Scientist: The target is a thioredoxin-like fold domain-containing protein from a Frankiales bacterium.

Target sequence: MPDRSGSGQRLTVLVSGDCPGCGTARSVAADVARALPAVEVEVVDVDLHGVPSGLAFVGTPTYVLDDRVVSLGNPRAEDLVTLIDGARR

Starting nanobody, numbered sequentially: QVQLQESGGGLVQAGDSLRLSCAASGRTSSIKVMGWFRQAPGKEREFVAGIFLGYDYTHYADFVKGRFTISRDNVKNTVYLQMNSLKPEDTAVYYCAAGGAPLLVDDEGFYAYWGQGTQVTVSS

In silico complex, binder last:
């Protein structure tokens, strides 16, 4: 499985156990992965793995594109795909 | 429907400060983000700063880092842009914008509501 060795963007979705909306966040992540196969999509449970270093944590669900928070709360999957696809160009 | 009204623009000298205000009214419970864009003569409108409503989380364009601060008055549904160390290149019409999607991004297409703009002019 390729890592982030220079070919694509990475979407990280931060979730937690006591998180309204994190079920939806997992579905949004799955939809983005399906729509944009070149994008690395990772769901990170912060209760299990902690907050990734270098991120300001404000809650869950949180969507991080590369190193920048782009959404707090669940966007529509279509809007996120549009944002990510525009950024890849 | 949401209405946005900017105020606080004006003519200042390089090095001065200004504070812009944006008052939101109408069905304000539906908005998730607010921000500021600006448009200088002959240029495309560009993102300046934004804030997630209800969170202490902000985002700034690279050119603004360190000089401008966005903030919100939770009681008044008002967002502010404190602009310090103003330069002539900051001269522009500044627009308040708001969006219902919880996306804080620099693409103006994600913001459904816009004010009429307030002029900021910085002389040397």
């Amino acid at each position: 499985m390729p890592d982030r060795s220079g070919s694509g963007q990475r979407l990280t979705v931060l979730v937690s156990g006591d998180c309204p909306g994190c079920g939806t966040a997992r579905s949004v992540a799955a939809d983005v992965a399906r729509a944009l196969p070149a994008v690395e999509v990772e769901v990170v449970d912060v209760d299990l793995h902690g907050v990734p270093s270098g991120l300001a944590f404000v809650g869950t669900p949180t969507y991080v594109l590369d190193d920048r928070v782009v959404s707090l709360g669940n966007p529509r999957a279509e809007d996120l795909v549009t944002l990510i696809d525009g950024a890849r160009r | 429907q949401v209405q946005l009204q900017e105020s606080g623009g004006g003519l200042v000298q390089a090095g001065d400060s200004l504070r812009l205000s944006c008052a939101a009214s109408g069905r304000t419970s539906s908005i998730k983000v607010m921000g500021w864009f600006r448009q200088a003569p002959g240029k495309e409108r560009e993102f300046v700063a934004g804030i997630f409503l209800g969170y202490d989380y902000t985002h700034y364009a690279d050119f603004v880092k360190g000089r401008f601060t966005i903030s919100r008055d939770n009681v008044k549904n008002t967002v502010y842009l404190q602009m310090n160390s103003l330069k002539p290149e900051d001269t522009a019409v500044y627009y308040c914008a708001a969006g219902g999607a919880p996306l804080l991004v620099d693409d103006e297409g994600f913001y459904a509501y816009w004010g009429q703009g307030t002029q900021v002019t910085v002389s040397s």

Colleague: All structures and changes in binding here are predictions, not measurements.

Scientist: Compare the F52Y variant with the starting design: which is predicted to bind more tightly?

Colleague: The starting design. In CDR2, Phe52 lies against the target's strand residues Ser71 and Leu72. Tyrosine keeps those contacts and hydrogen-bonds to the strand's backbone, but the binder's Pro102 loses touch with target Asn74, and its Leu104 loses a backbone hydrogen bond to Arg68. Accommodating the hydroxyl may unsettle CDR3.

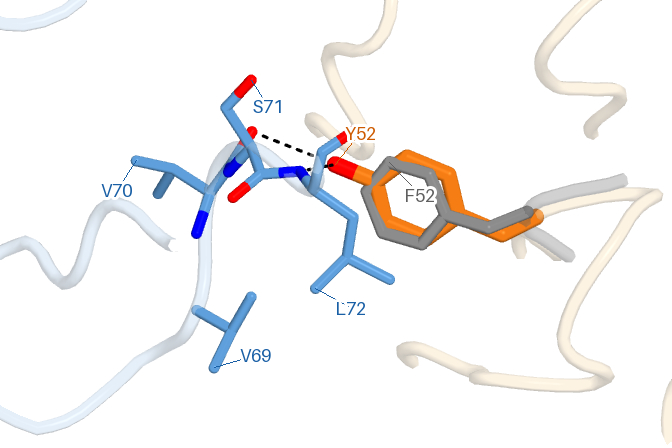
F52Y beside target Val69 to Leu72, with the old side chain gray, the new one orange and the target's residues blue. These views use one predicted model apiece and draw its polar contacts as dashes; only those that persist from model to model count as bonds in the text.

Scientist: Does F52L/V105P reduce predicted binding?

Colleague: Yes, sharply, and no reliable binding mode emerges. Leucine removes the ring beside target Ser71 and Leu72, while proline constrains CDR3 where Val105 touches the target's helical Leu83. Either mutation could be responsible.

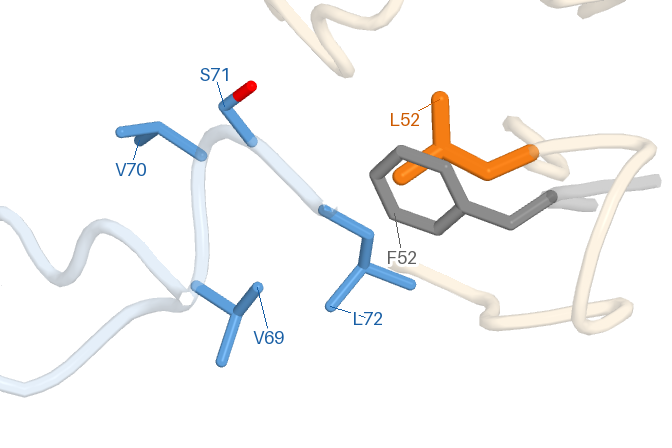
F52L beside target Val69, Val70, Ser71 and Leu72.

Scientist: Relative to the running best, would L103R be expected to raise or lower binding?

Colleague: Lower it greatly, with the nanobody's placement left uncertain. Leu103 in CDR3 nestles against the target's Ser71 and Pro75, a spot that probably has little tolerance for a long, charged side chain.

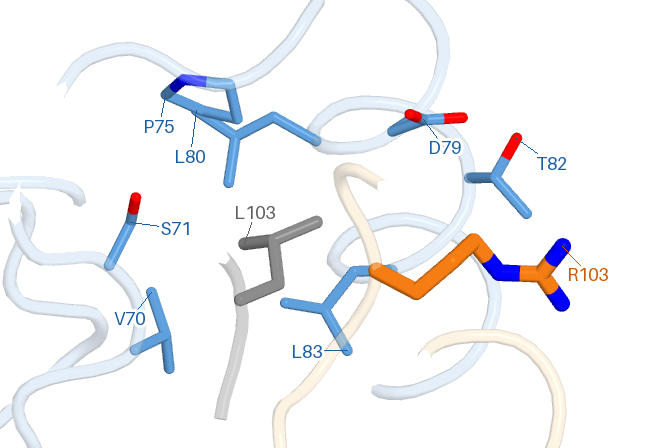
L103R laid onto the earlier design's pose, with target residues including Ser71, Pro75 and Asp79.

Scientist: Does F52I/H59E make this a better binder in the predictions?

Colleague: No, a far worse one, without a dependable fit. In CDR2, His59 rests against target Arg68, so glutamate could in principle form a salt bridge. But the aromatic ring at binder position 52 goes too, and the effects can't be separated.

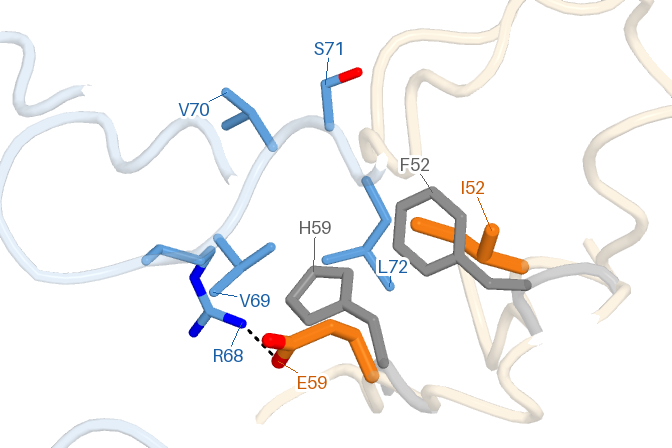
F52I/H59E beside target Arg68 to Leu72.

Scientist: Can I order L104Y without expecting to lose binding?

Colleague: No, predicted binding drops steeply, and the complex is poorly defined. Leu104 in CDR3 hydrogen-bonds through its backbone to the target's Arg68 and Val70. Tyrosine could make those bonds too, so they don't explain the loss; perhaps the ring fits badly.

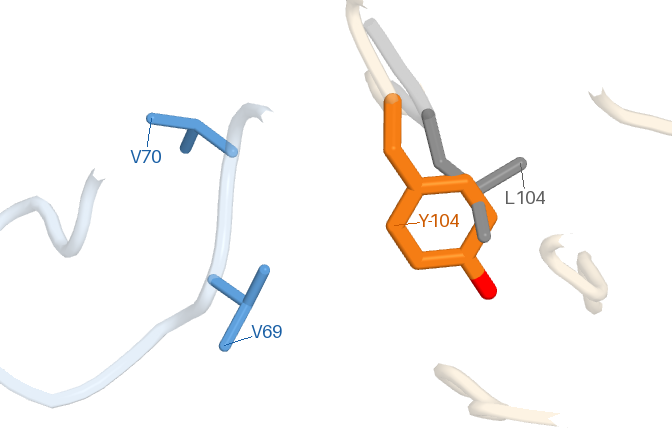
L104Y beside target Val69 and Val70.

Scientist: Summarise the predicted binding consequence of L104E.

Colleague: Greatly reduced binding, with no trustworthy arrangement. Glutamate also retains the backbone groups that bond to target Arg68 and Val70. With tyrosine's result, this suggests that leucine's shape and nonpolar character both help seat the loop.

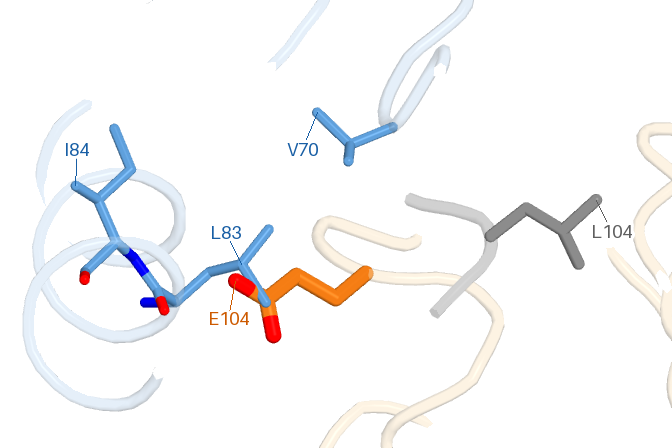
L104E laid onto the earlier design's pose, with target Val70, Leu83 and Ile84.

Scientist: Which should bind more tightly, the F110K variant or the running best?

Colleague: The running best, by a wide predicted margin; the variant can't be placed reliably. Phe110 in CDR3 covers Asp79, Thr82 and Leu83 on a target helix. Lysine might pair with the aspartate, but probably can't replace that broad nonpolar face.

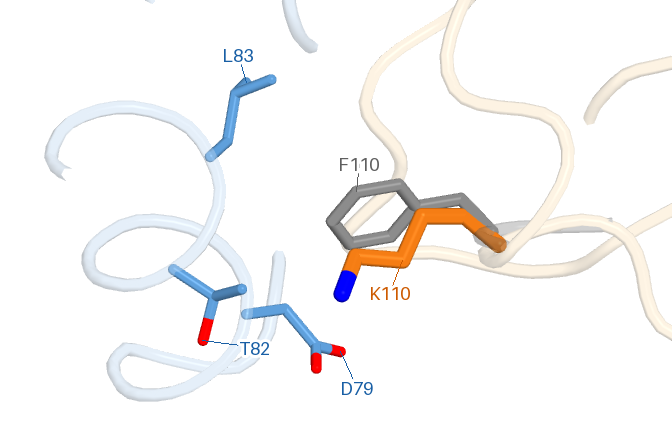
F110K laid onto the earlier design's pose, with target Asp79, Thr82 and Leu83.

Scientist: Is F110I expected to reduce binding?

Colleague: Yes, it reduces it. Isoleucine still reaches target Asp79 but loses Thr82 and Leu83, and a new hydrogen bond from the binder's Tyr57 to the backbone of target Ala56 doesn't compensate. This helix seems to need the ring's reach as well as its hydrophobicity.

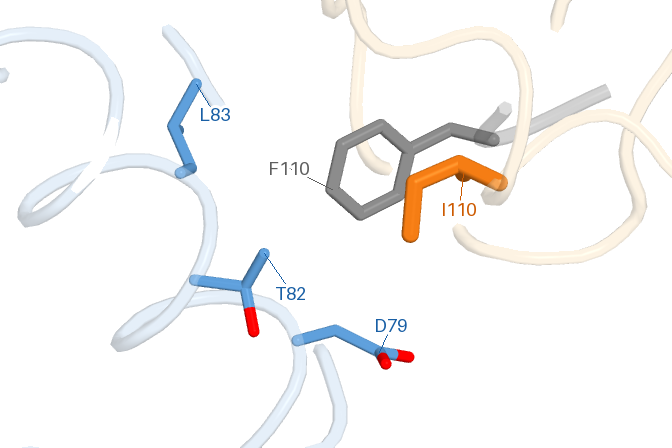
F110I beside target Asp79, Thr82 and Leu83.

Scientist: Would F52N/F110D be expected to raise or lower binding?

Colleague: Lower it, most likely by a lot, and no clear docking remains. Small polar groups replace the rings against both the target's strand and its helix, and the new aspartate could repel target Asp79. Neither mutation can be singled out.

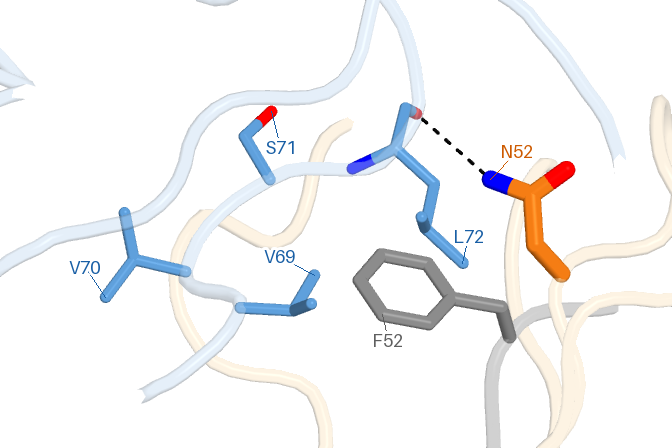
F52N beside target Val69 to Leu72.

Scientist: Does V33N give a better binder, as modelled?

Colleague: No, a much worse one, with an uncertain position on the target. Val33 in CDR1 has no consistent target contact, so the contacts don't explain this. It may support the nanobody's binding loops in a way polar asparagine can't.

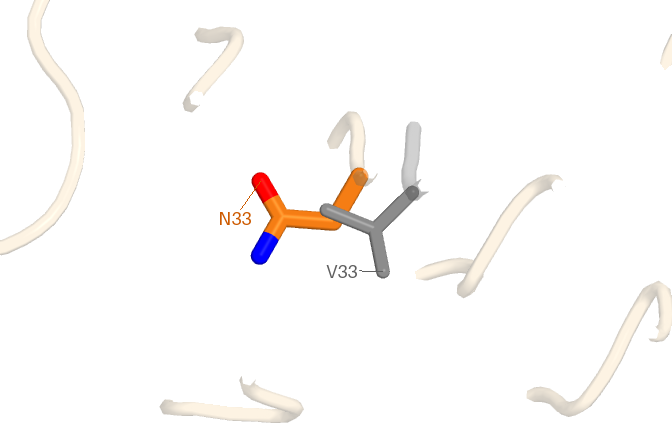
V33N, with no target residue close enough to be drawn.

Scientist: Can I order L104P and expect to keep binding?

Colleague: No, binding likely falls a long way, and no convincing complex forms. Proline lacks the amide hydrogen that leucine can offer the target's strand near Val70. Since tyrosine and glutamate also fare badly, though, losing leucine's side chain may be the common cause.

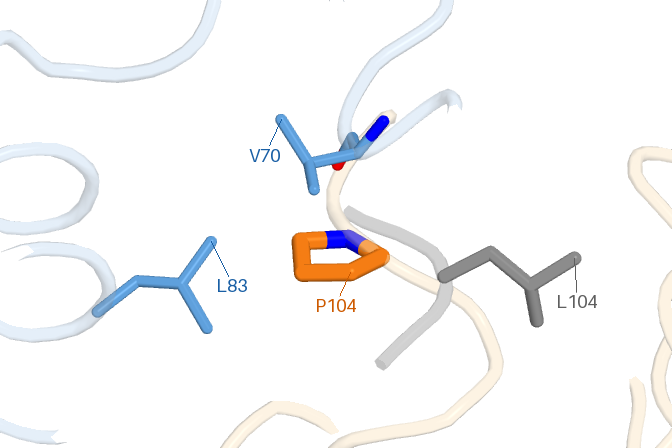
L104P beside target Val70 and Leu83.

Scientist: Sum up what F52W is predicted to do to binding.

Colleague: It enhances it. Tryptophan keeps phenylalanine's contacts with target Ser71 and Leu72 and extends to Val69 and Val70. The binder's Pro102 also gains contact with target Gly73, and its Leu103 with Val70. A broader ring without tyrosine's hydroxyl seems to suit this largely nonpolar strand. This variant becomes the running best.

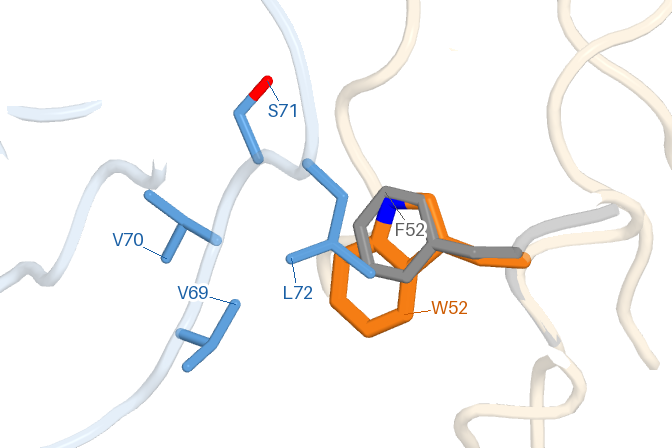
F52W beside target Val69 to Leu72.

Scientist: Compare the L103I variant with that running best: which is predicted to bind more tightly?

Colleague: The L103I variant, so it carries forward with Trp52. Leucine here touches target Val70, Ser71, Pro75 and Asp79, while isoleucine keeps only Pro75 and Asp79. However, the binder's Pro102 regains a backbone hydrogen bond with target Leu72, seen in the starting design. Isoleucine stays nonpolar, unlike arginine, and its branching may position the neighbouring backbone better.

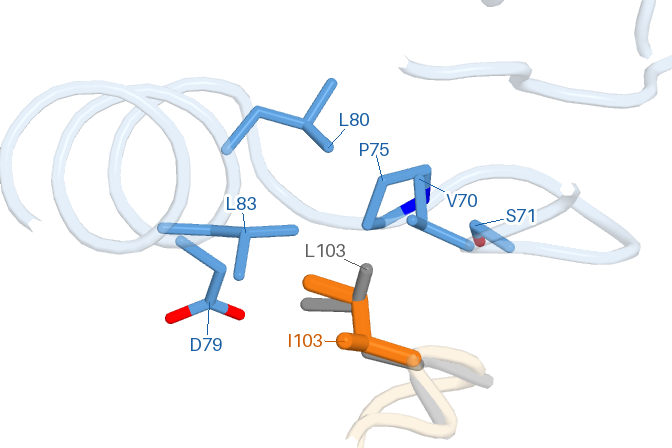
L103I with target residues including Val70, Ser71, Pro75 and Asp79.

Scientist: Does Y55Q/D106E reduce predicted binding?

Colleague: No, it increases it, and both mutations join the running best. In CDR2, Tyr55 touches target Leu72, whereas flexible glutamine also reaches Val58 in a target loop. In CDR3, Glu106 keeps the salt bridge Asp106 makes with target Arg68, perhaps at a more comfortable reach. Either or both could account for the gain.

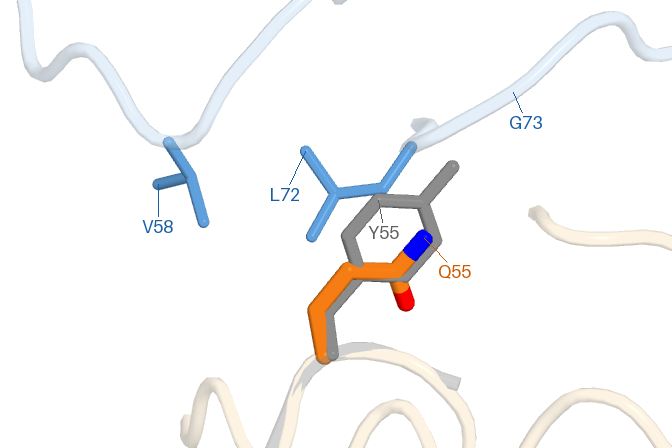
Y55Q beside target Val58, Leu72 and Gly73.

Scientist: Relative to the running best, should A101F raise or lower binding?

Colleague: Lower it, most likely. Ala101 in CDR3 only grazes target Asp79, and phenylalanine leans on Arg76 instead. That contact doesn't explain the decline, though a bulky ring may be awkward among these charged residues. Alanine stays.

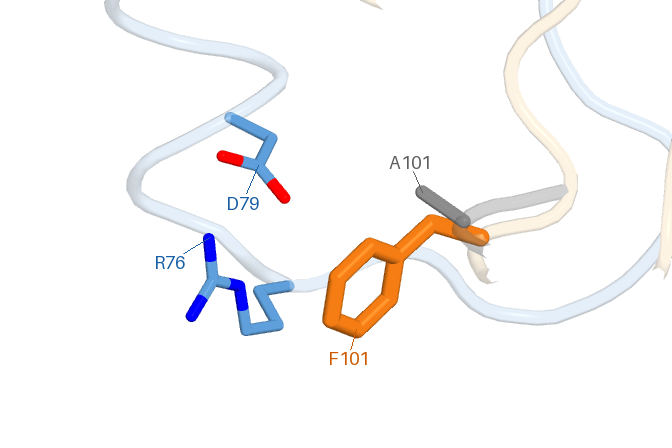
A101F beside target Arg76 and Asp79.

Scientist: Does P102F improve the binder in the predictions?

Colleague: No, it makes it far worse, with no settled fit. Pro102 in CDR3 hydrogen-bonds through its backbone to target Ser71 and Leu72 and tucks against the Gly73 to Pro75 loop. Phenylalanine probably crowds that spot and gives up proline's rigidity.

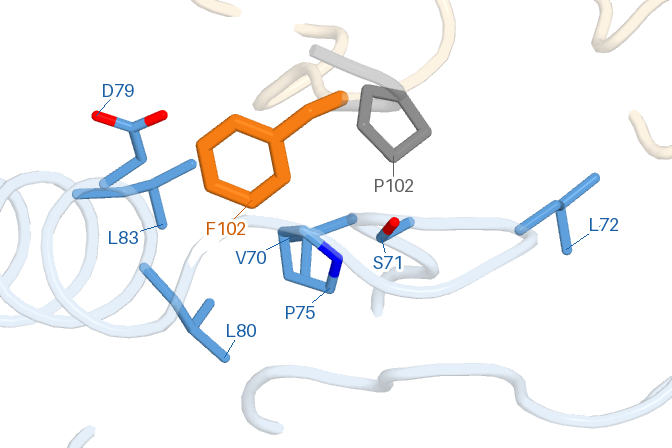
P102F with target residues including Ser71, Leu72 and Pro75.

Scientist: Which design is best overall?

Colleague: The one carrying F52W/Y55Q/L103I/D106E. It is predicted to bind far better than the start, with a well-defined interface.

Its sequence: QVQLQESGGGLVQAGDSLRLSCAASGRTSSIKVMGWFRQAPGKEREFVAGIWLGQDYTHYADFVKGRFTISRDNVKNTVYLQMNSLKPEDTAVYYCAAGGAPILVEDEGFYAYWGQGTQVTVSS

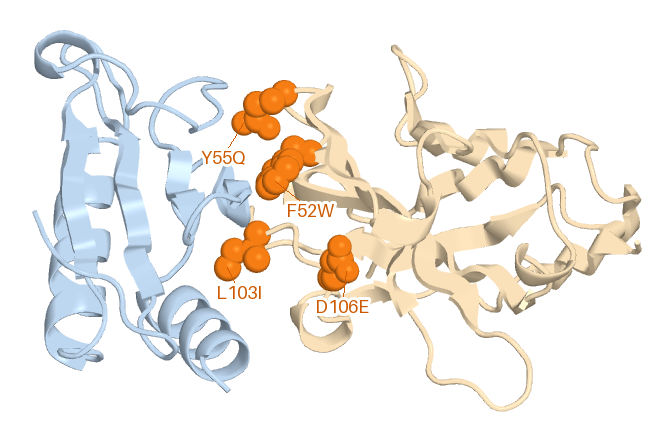
The whole final complex, with the target pale blue, the binder pale orange and side chains that differ from the start as orange spheres.

Scientist: What does this target want from a binder?

Colleague: The predictions favor gripping its Arg68 to Leu72 strand from both CDR2 and CDR3. On the binder, that means a broad aromatic at 52, best as tryptophan, with Pro102 and Leu104 supplying backbone hydrogen bonds and a compact nonpolar isoleucine at 103. Phe110 and Val105 cover the target's helix around Leu83. Tyr57 and Gln55 meet target Val58 and Leu72, while His59 and acidic Glu106 meet Arg68, though Gln55 and Glu106 are supported only as a pair.

The predictions argue against charge at binder positions 103, 104 or 110, tyrosine at 52, a smaller side chain at 110, tyrosine or proline at 104, and bulky rings at 101 or 102. They also favor keeping the binder's Val33, even though it makes no steady contact with the target.